# Designing a helical minibinder against mobile mystery protein B

This site on mobile mystery protein B, from Enterobacterales, posed a problem of mixed chemistry. Nonpolar target residues such as V31, L35, F66, F77, L81 and V84 lay among charged ones, including R32, R39, R72 and D79. A binder had to cover the oily surface while accommodating the charges around it.

Target sequence: MFNKTWEWAGHLRQKEVNIGNTPPHMISTQVRNILDNVRFWVENETFPVDEICLRLHRDIVWVHPFPNGNGRHSRIFCDALRVVLGSGFFTWGNAGNDLVSPDQHRKAYIDALRDADRGQYARLIIFATLS

Starting design, a 66-residue minibinder: QSRDKAIAKLFAKLFEIFKAFADDFRDDFRYYFDDDDDDDDDVVRSIMVIIIEIAEFLLELAFKRR

Computed backbone of the complex, before any changes:
């Protein structure tokens, strides 16, 4: 059985759905807008480095440009940007930590993303930099 | 200038890793949409363009910050 997230994401490019997902023909335009925003933030130092990187992450997750693995791809781009800006990879809440269940790790990530949707990045920064 | 060379080498590594993920994702994507009448080549091409566009942006940004 495919999970609902994959089925949902996998059909977005071929069919319009009634969630706030981007229509397929608009995806490349939205990605360009995201990258233009990142360029502006970097050039003008609008946000701290870690916040700029996580704004890229959240924006790519929101656009859903890939039918599968949107979280994985957006983390790779986010980590690459952080390296470019003079730092290293995020720990992403130390997903391999046996002291925190996968459900607790996922809940912390989702809660932090909900805050980011409202413009509040402090929790996502804390989550992504946990060691 | 050794920092600039280290950044460029890291980017080449990340680009290869990213391309490998894109290739794996493309295989999953084709499996999922094999029964579709829509133009799968245009959808796959659009995804690859997006991946390349982001990678090129990151490389451009890395060179500007040297």
């Amino acid at each position: 059985m495919f999970n609902k997230t994959w089925e949902w994401a996998g059909h977005l490019r071929q069919k319009e759905v009634n969630i706030g997902n981007t229509p397929p023909h608009m995806i490349s335009t939205q990605v360009r807008n995201i990258l233009d925003n990142v360029r502006f933030w970097v050039e003008n130092e609008t946000f701290p480095v870690d916040e700029i990187c996580l704004r890229l992450h959240r924006d790519i997750v929101w656009v859903h440009p890939f039918p599968n693995g949107n979280g994985r791809h957006s983390r790779i781009f986010c980590d690459a940007l952080r390296v470019v800006l003079g730092s290293g990879f995020f720990t992403w809440g130390n997903a391999g930590n046996d002291l925190v269940s996968p459900d607790q790790h996922r809940k912390a990530y989702i809660d932090a993303l909900r805050d980011a949707d409202r413009g509040q990045y402090a929790r996502l920064i804390i989550f992504a930099t946990l060691s | 200038q050794s920092r600039d060379k280290a950044i460029a080498k890291l980017f080449a590594k990340l680009f290869e890793i990213f391309k490998a993920f894109a290739d794996d994702f493309r295989d999953d994507f084709r499996y999922y949409f094999d029964d579709d009448d829509d133009d799968d080549d245009d959808v796959v091409r659009s995804i690859m363009v997006i991946i390349i566009e982001i990678a090129e942006f990151l490389l451009e940004l890395a060179f500007k910050r040297r």

Every structure here was modelled, and every gain, loss or tie was a computed estimate with no measurement behind it. Each candidate was compared with the parent sequence, meaning the best design up to that point. All mutations were in the binder.

## R3Q, V43R and I50A

Binder R3 and V43 had no consistent contact with the target, while I50, in helix 3, lay against target I27, V31, P65 and F66. The candidate ranked better and became the parent sequence.

The pose shifted. Q3 stayed free, A50 touched only target V31, and R43 reached target P24 and hydrogen-bonded to the T22 backbone. Binder S46 gained contact with target I27 and a hydrogen bond to the P24 backbone. A smaller residue at 50 may have let the helix settle, though no mutation was tested alone.

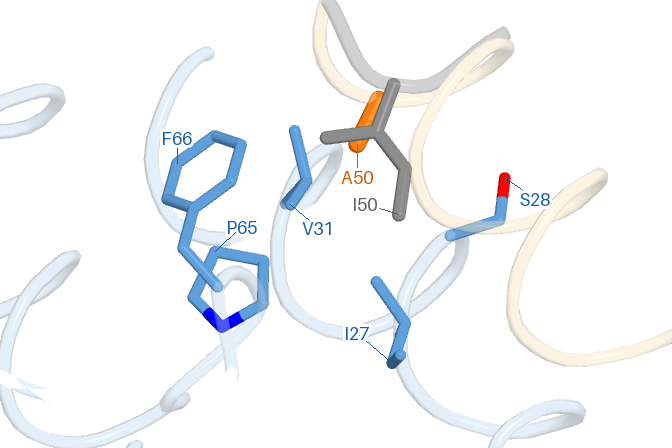
I50A beside target I27, V31, P65 and F66, with the old side chain gray, the new one orange and target residues blue. Only one of the repeated predictions is pictured each time, with dashes for its possible hydrogen bonds; a bond that most other predictions lack is treated as absent in the text.

## D39N

Binder D39 only grazed target P24. Replacing it with asparagine left predicted affinity about unchanged, and the parent sequence was kept. N39 made no lasting contact, suggesting that this peripheral charge mattered little.

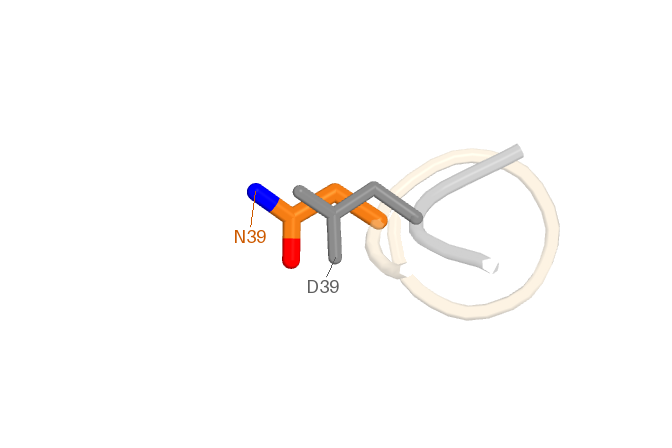
D39N, with no target residue near enough to be drawn.

## F57Y and L58E

Binder F57 rested on target L35, V38 and R39, and L58 on target A80 and L81. Predicted affinity fell sharply, and the candidate was dropped.

No reliable binding arrangement emerged. Burying a carboxylate against nonpolar residues was the likelier cost, but the added tyrosine hydroxyl could have contributed.

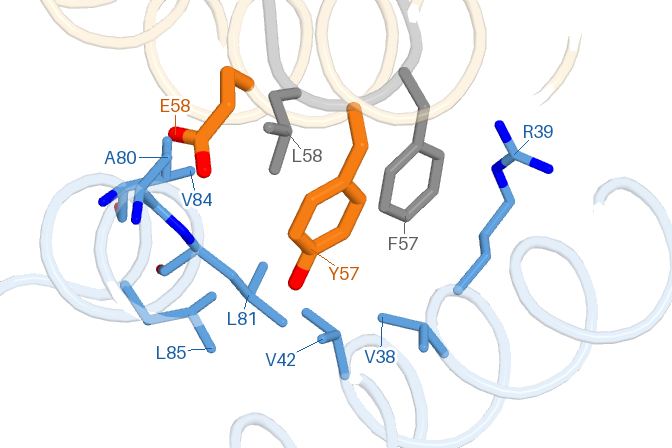
F57Y and L58E, overlaid on the earlier pose, near target V38, R39, A80 and L81.

## A62I

Binder A62 sat against target V84. The calculation disfavored isoleucine there, so alanine stayed. The complex could not be modelled with confidence; perhaps the branched side chain needed more room than this contact allowed.

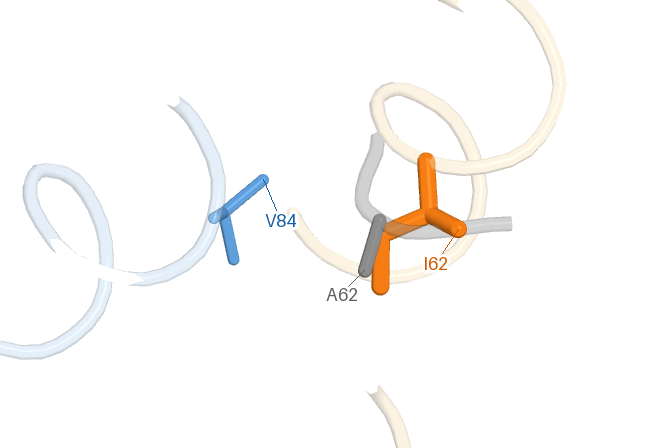
A62I beside target V84.

## I7F and F21T

In helix 1, binder I7 made no regular target contact, and F21 leaned on target H73. Predicted affinity rose, making this candidate the parent sequence.

F7 remained out of contact, while T21 hydrogen-bonded to target H73. Binder K9 gained target F89 and binder E16 gained target I76, although R43 lost its backbone hydrogen bond and A50 loosened from target V31. A small hydroxyl plausibly suited the histidine better than a phenyl ring, but F7 may have helped indirectly.

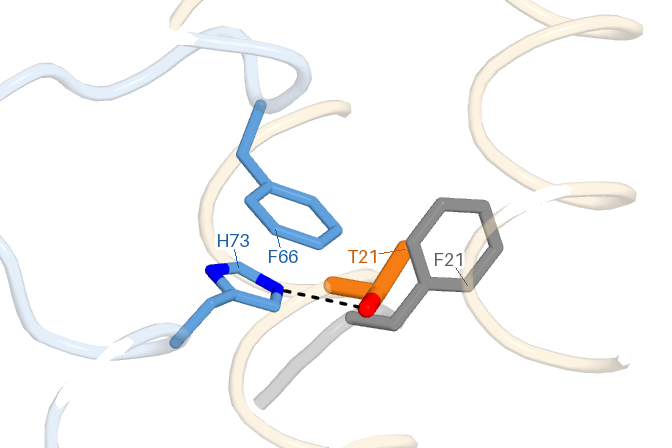
F21T near target F66 and H73.

## K13F, E16D and A20S

Binder K13 lay across target I76, A80 and F89 and formed a salt bridge with D79. Binder E16 touched target I76, and A20 touched target R72. This candidate ranked far worse and was discarded.

F13 kept much of the packing but could not form the salt bridge, and both it and the shorter D16 lost target I76. New bonds to target R72, from binder S20 and D24, apparently did not compensate.

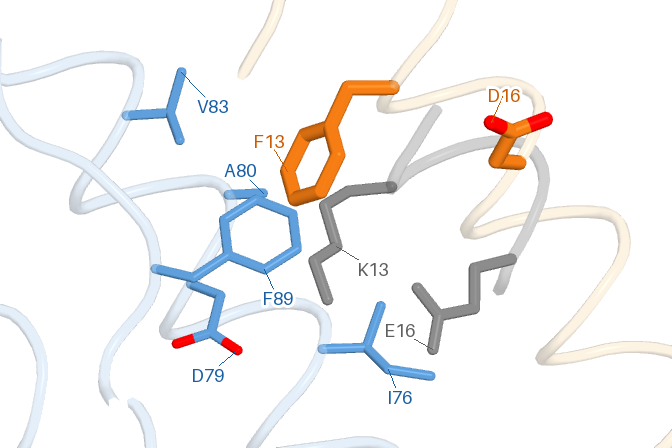
K13F and E16D near target I76, D79, A80 and F89.

## D24Q, Y32D and E53L

Binder D24 contacted target P67 and N68 and hydrogen-bonded to H73, while binder Y32 had no stable partner. Binder E53 formed a hydrogen bond with target S28 and a salt bridge with R32. Predicted affinity was lower, and the parent sequence stood.

The binder adopted another pose, with Q24 disengaged, D32 brushing target R106, and L53 against target V31, F66 and F77. The new nonpolar contact may not have repaid the lost polar bonds.

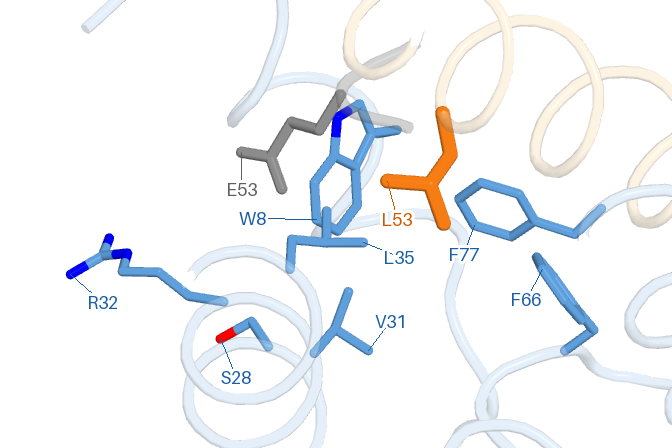
E53L among target S28, V31, R32, F66 and F77.

## D24Q, R43I and K64A

Binder D24 engaged target P67, N68 and H73, R43 covered target P24, and K64 paired with target E43. Together the mutations were predicted to destabilize the complex greatly, and none was kept.

Q24 hydrogen-bonded to target R72 instead, I43 scarcely reached target P24, and A64 touched nothing. Binder S46 also lost its packing against target P24. Several small losses probably added up.

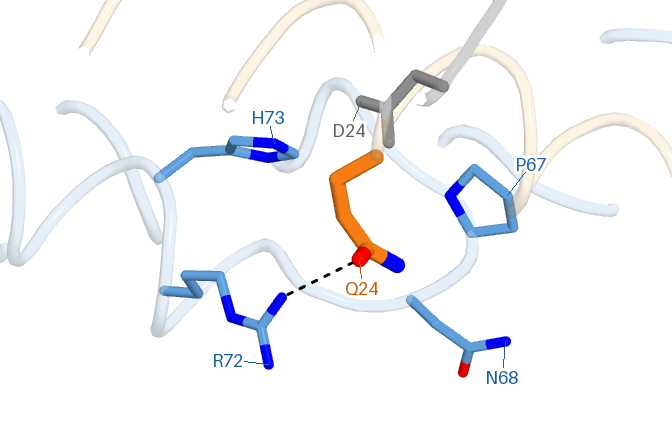
D24Q near target P67, N68, R72 and H73.

## A20D and V49I

Binder A20 touched target R72, and V49 skimmed target S28. The pair ranked worse and was set aside.

D20 lay against target R72 and I76 without forming a salt bridge, and I49 remained marginal. Binder D24 gained a salt bridge to target R72, while K9 lost target F89. A carboxylate beside target I76 may have been costly, but the contacts gave no clear explanation.

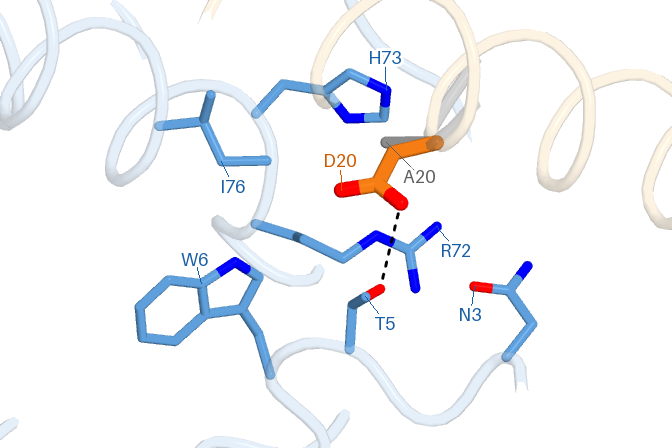
A20D near target R72, H73 and I76.

## D23N, Y31E and R43H

Binder D23 formed a salt bridge with target R72, Y31 had no persistent contact, and R43 rested on target P24. Predicted affinity fell, leaving the parent sequence in place.

Neither N23 nor E31 engaged the target, H43 only brushed target I27, and binder A20 lost target R72. Giving up both the ion pair and arginine's reach was a plausible cause.

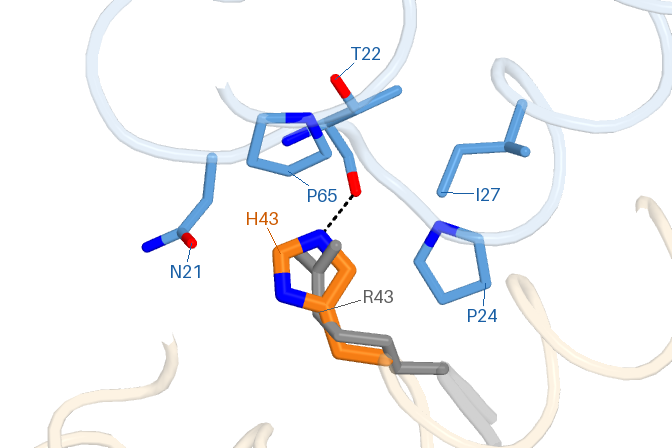
R43H near target T22, P24 and I27.

## K13R

Binder K13 spanned target I76, A80 and F89 while pairing with D79. Arginine was disfavored by the calculation, so lysine was retained.

R13 kept all those contacts and binder D28 gained target P67, but binder K9 lost target F89 and E16 lost target I76. The broader guanidinium group may have disturbed its neighbors, so matching the charge seemed insufficient.

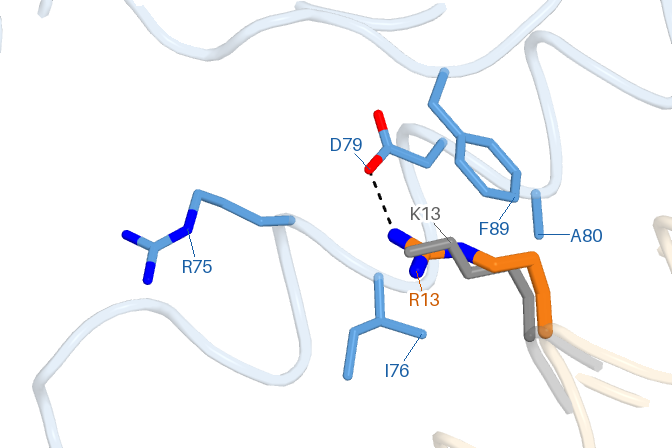
K13R among target I76, D79, A80 and F89.

## I17T, A20H and A50G

Binder I17 nestled against target H73, I76 and F77, A20 met target R72, and A50 lightly touched target I27 and V31. Predicted affinity was much lower, and the candidate was rejected.

No dependable pose was found. Reduced nonpolar surface at 17, crowding at 20 and a more flexible helix at 50 were all possible causes.

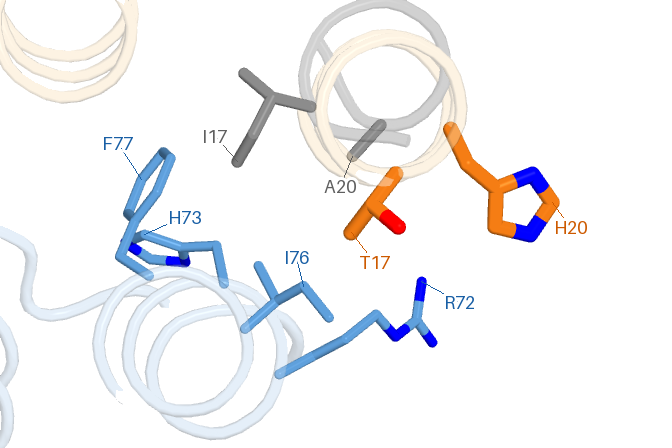
I17T and A20H near target R72, H73, I76 and F77.

## D23G, Y32S and E53R

Binder D23 paired with target R72, E53 bonded to target S28 and R32, and Y32 had no regular partner. The calculation strongly disfavored this combination, which went no further.

The binder's placement was uncertain. By inference, the mutations removed acidic partners for the target's arginines and put a like charge beside target R32.

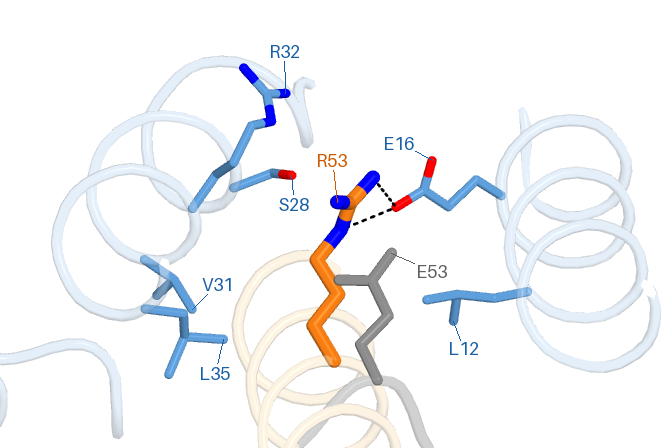
E53R near target S28, V31, R32 and L35.

## A6V, Y32V and R43T

Binder A6 grazed target V83, Y32 lacked a consistent contact, and R43 lay on target P24. The candidate ranked far worse, and the parent sequence remained.

No trustworthy complex was obtained, so the cause stayed open. Threonine probably lacked arginine's reach, and all the new residues were beta-branched, a shape that helices tend to accommodate poorly.

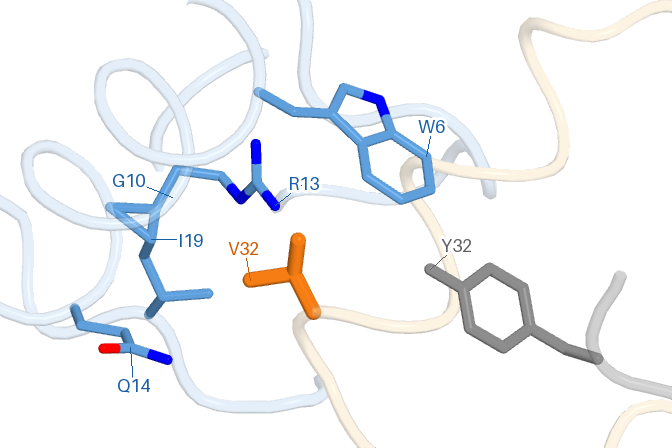
Y32V, overlaid on the earlier pose, near target W6, G10, R13, Q14 and I19.

## I51T

Binder I51 pressed against target F66. Threonine was predicted to destabilize the complex and was not adopted.

T51 made only glancing contact with target F66 and F77, and binder L61 lost target V42. A smaller, polar side chain probably covered the aromatic surface less well.

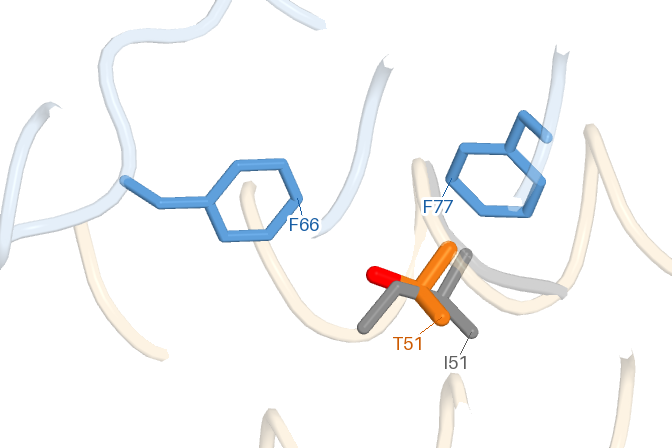
I51T beside target F66 and F77.

## A50G

Binder A50 had only light contact with target I27 and V31. With glycine there, predicted affinity fell steeply, so alanine was kept.

G50 skimmed target V31 and H64. Despite some new contacts elsewhere, binder K9, I47 and L61 lost target V83, P67 and V42, respectively. Because the earlier reduction from isoleucine had been tolerated, glycine's weak helix propensity was a likely factor, along with the missing methyl group.

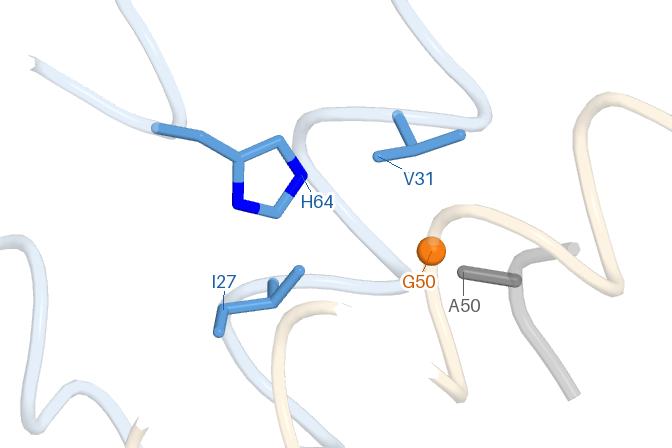
A50G near target I27, V31 and H64.

## D28N

Binder D28, in a loop, made no sustained target contact. Asparagine ranked better, and this candidate became the parent sequence.

N28 lightly touched target N68, binder A50 regained firm contact with target V31, and S46 lost its packing against target P24. A neutral amide may have been easier to place at the interface edge, though these small changes did not clearly explain the gain.

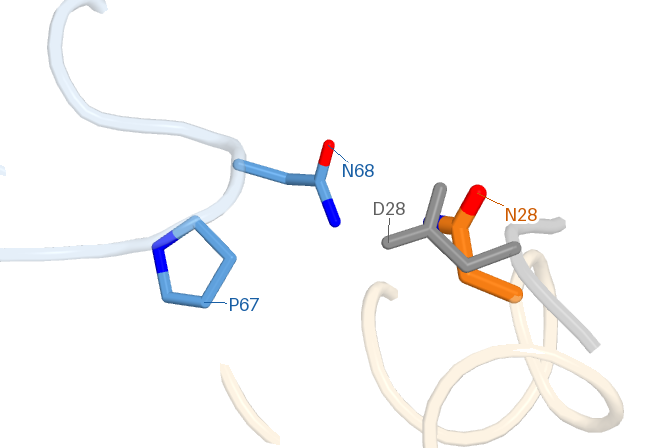
D28N near target P67 and N68.

## What the predictions favored

The best design carried R3Q, I7F, F21T, D28N, V43R and I50A. It ranked far better than the starting design, and its interface was modelled with confidence.

Final sequence: QSQDKAFAKLFAKLFEIFKATADDFRDNFRYYFDDDDDDDDDRVRSIMVAIIEIAEFLLELAFKRR

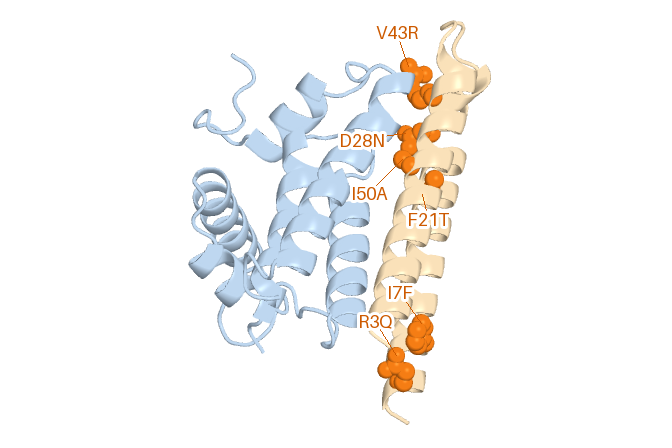
The final complex, with the target pale blue, the binder pale orange and side chains that differ from the start as orange spheres.

The predictions favored a nonpolar face on binder helix 3. I47 and I51 covered target F66, while I54, F57, L58 and L61 spread over target V31, L35, V38, V42, F77, L81 and V84. Of these binder positions, only 51 was tested alone. Alanine suited 50, where glycine ranked far worse, and 62, where isoleucine ranked worse. On helix 1, binder I17 covered target I76 and F77.

Around that core, the favored design matched the target's polar groups: binder K13 with target D79, D23 with R72, E53 with S28 and R32, E60 with R39, T21 with H73, and D24 with N68. Binder R43 reached target P24 and P67, A20 stayed small beside target R72, and neutral asparagine was preferred to aspartate at 28. Binder Y31 and Y32 also met target P67 in this model.

The calculations argued against polar residues in the core, glycine in the contacting helices, removal or reversal of paired charges, and even arginine at 13. The single mutations at 13, 28, 50, 51 and 62 gave the clearest evidence, while the other preferences rested on combined mutations or modelled contacts.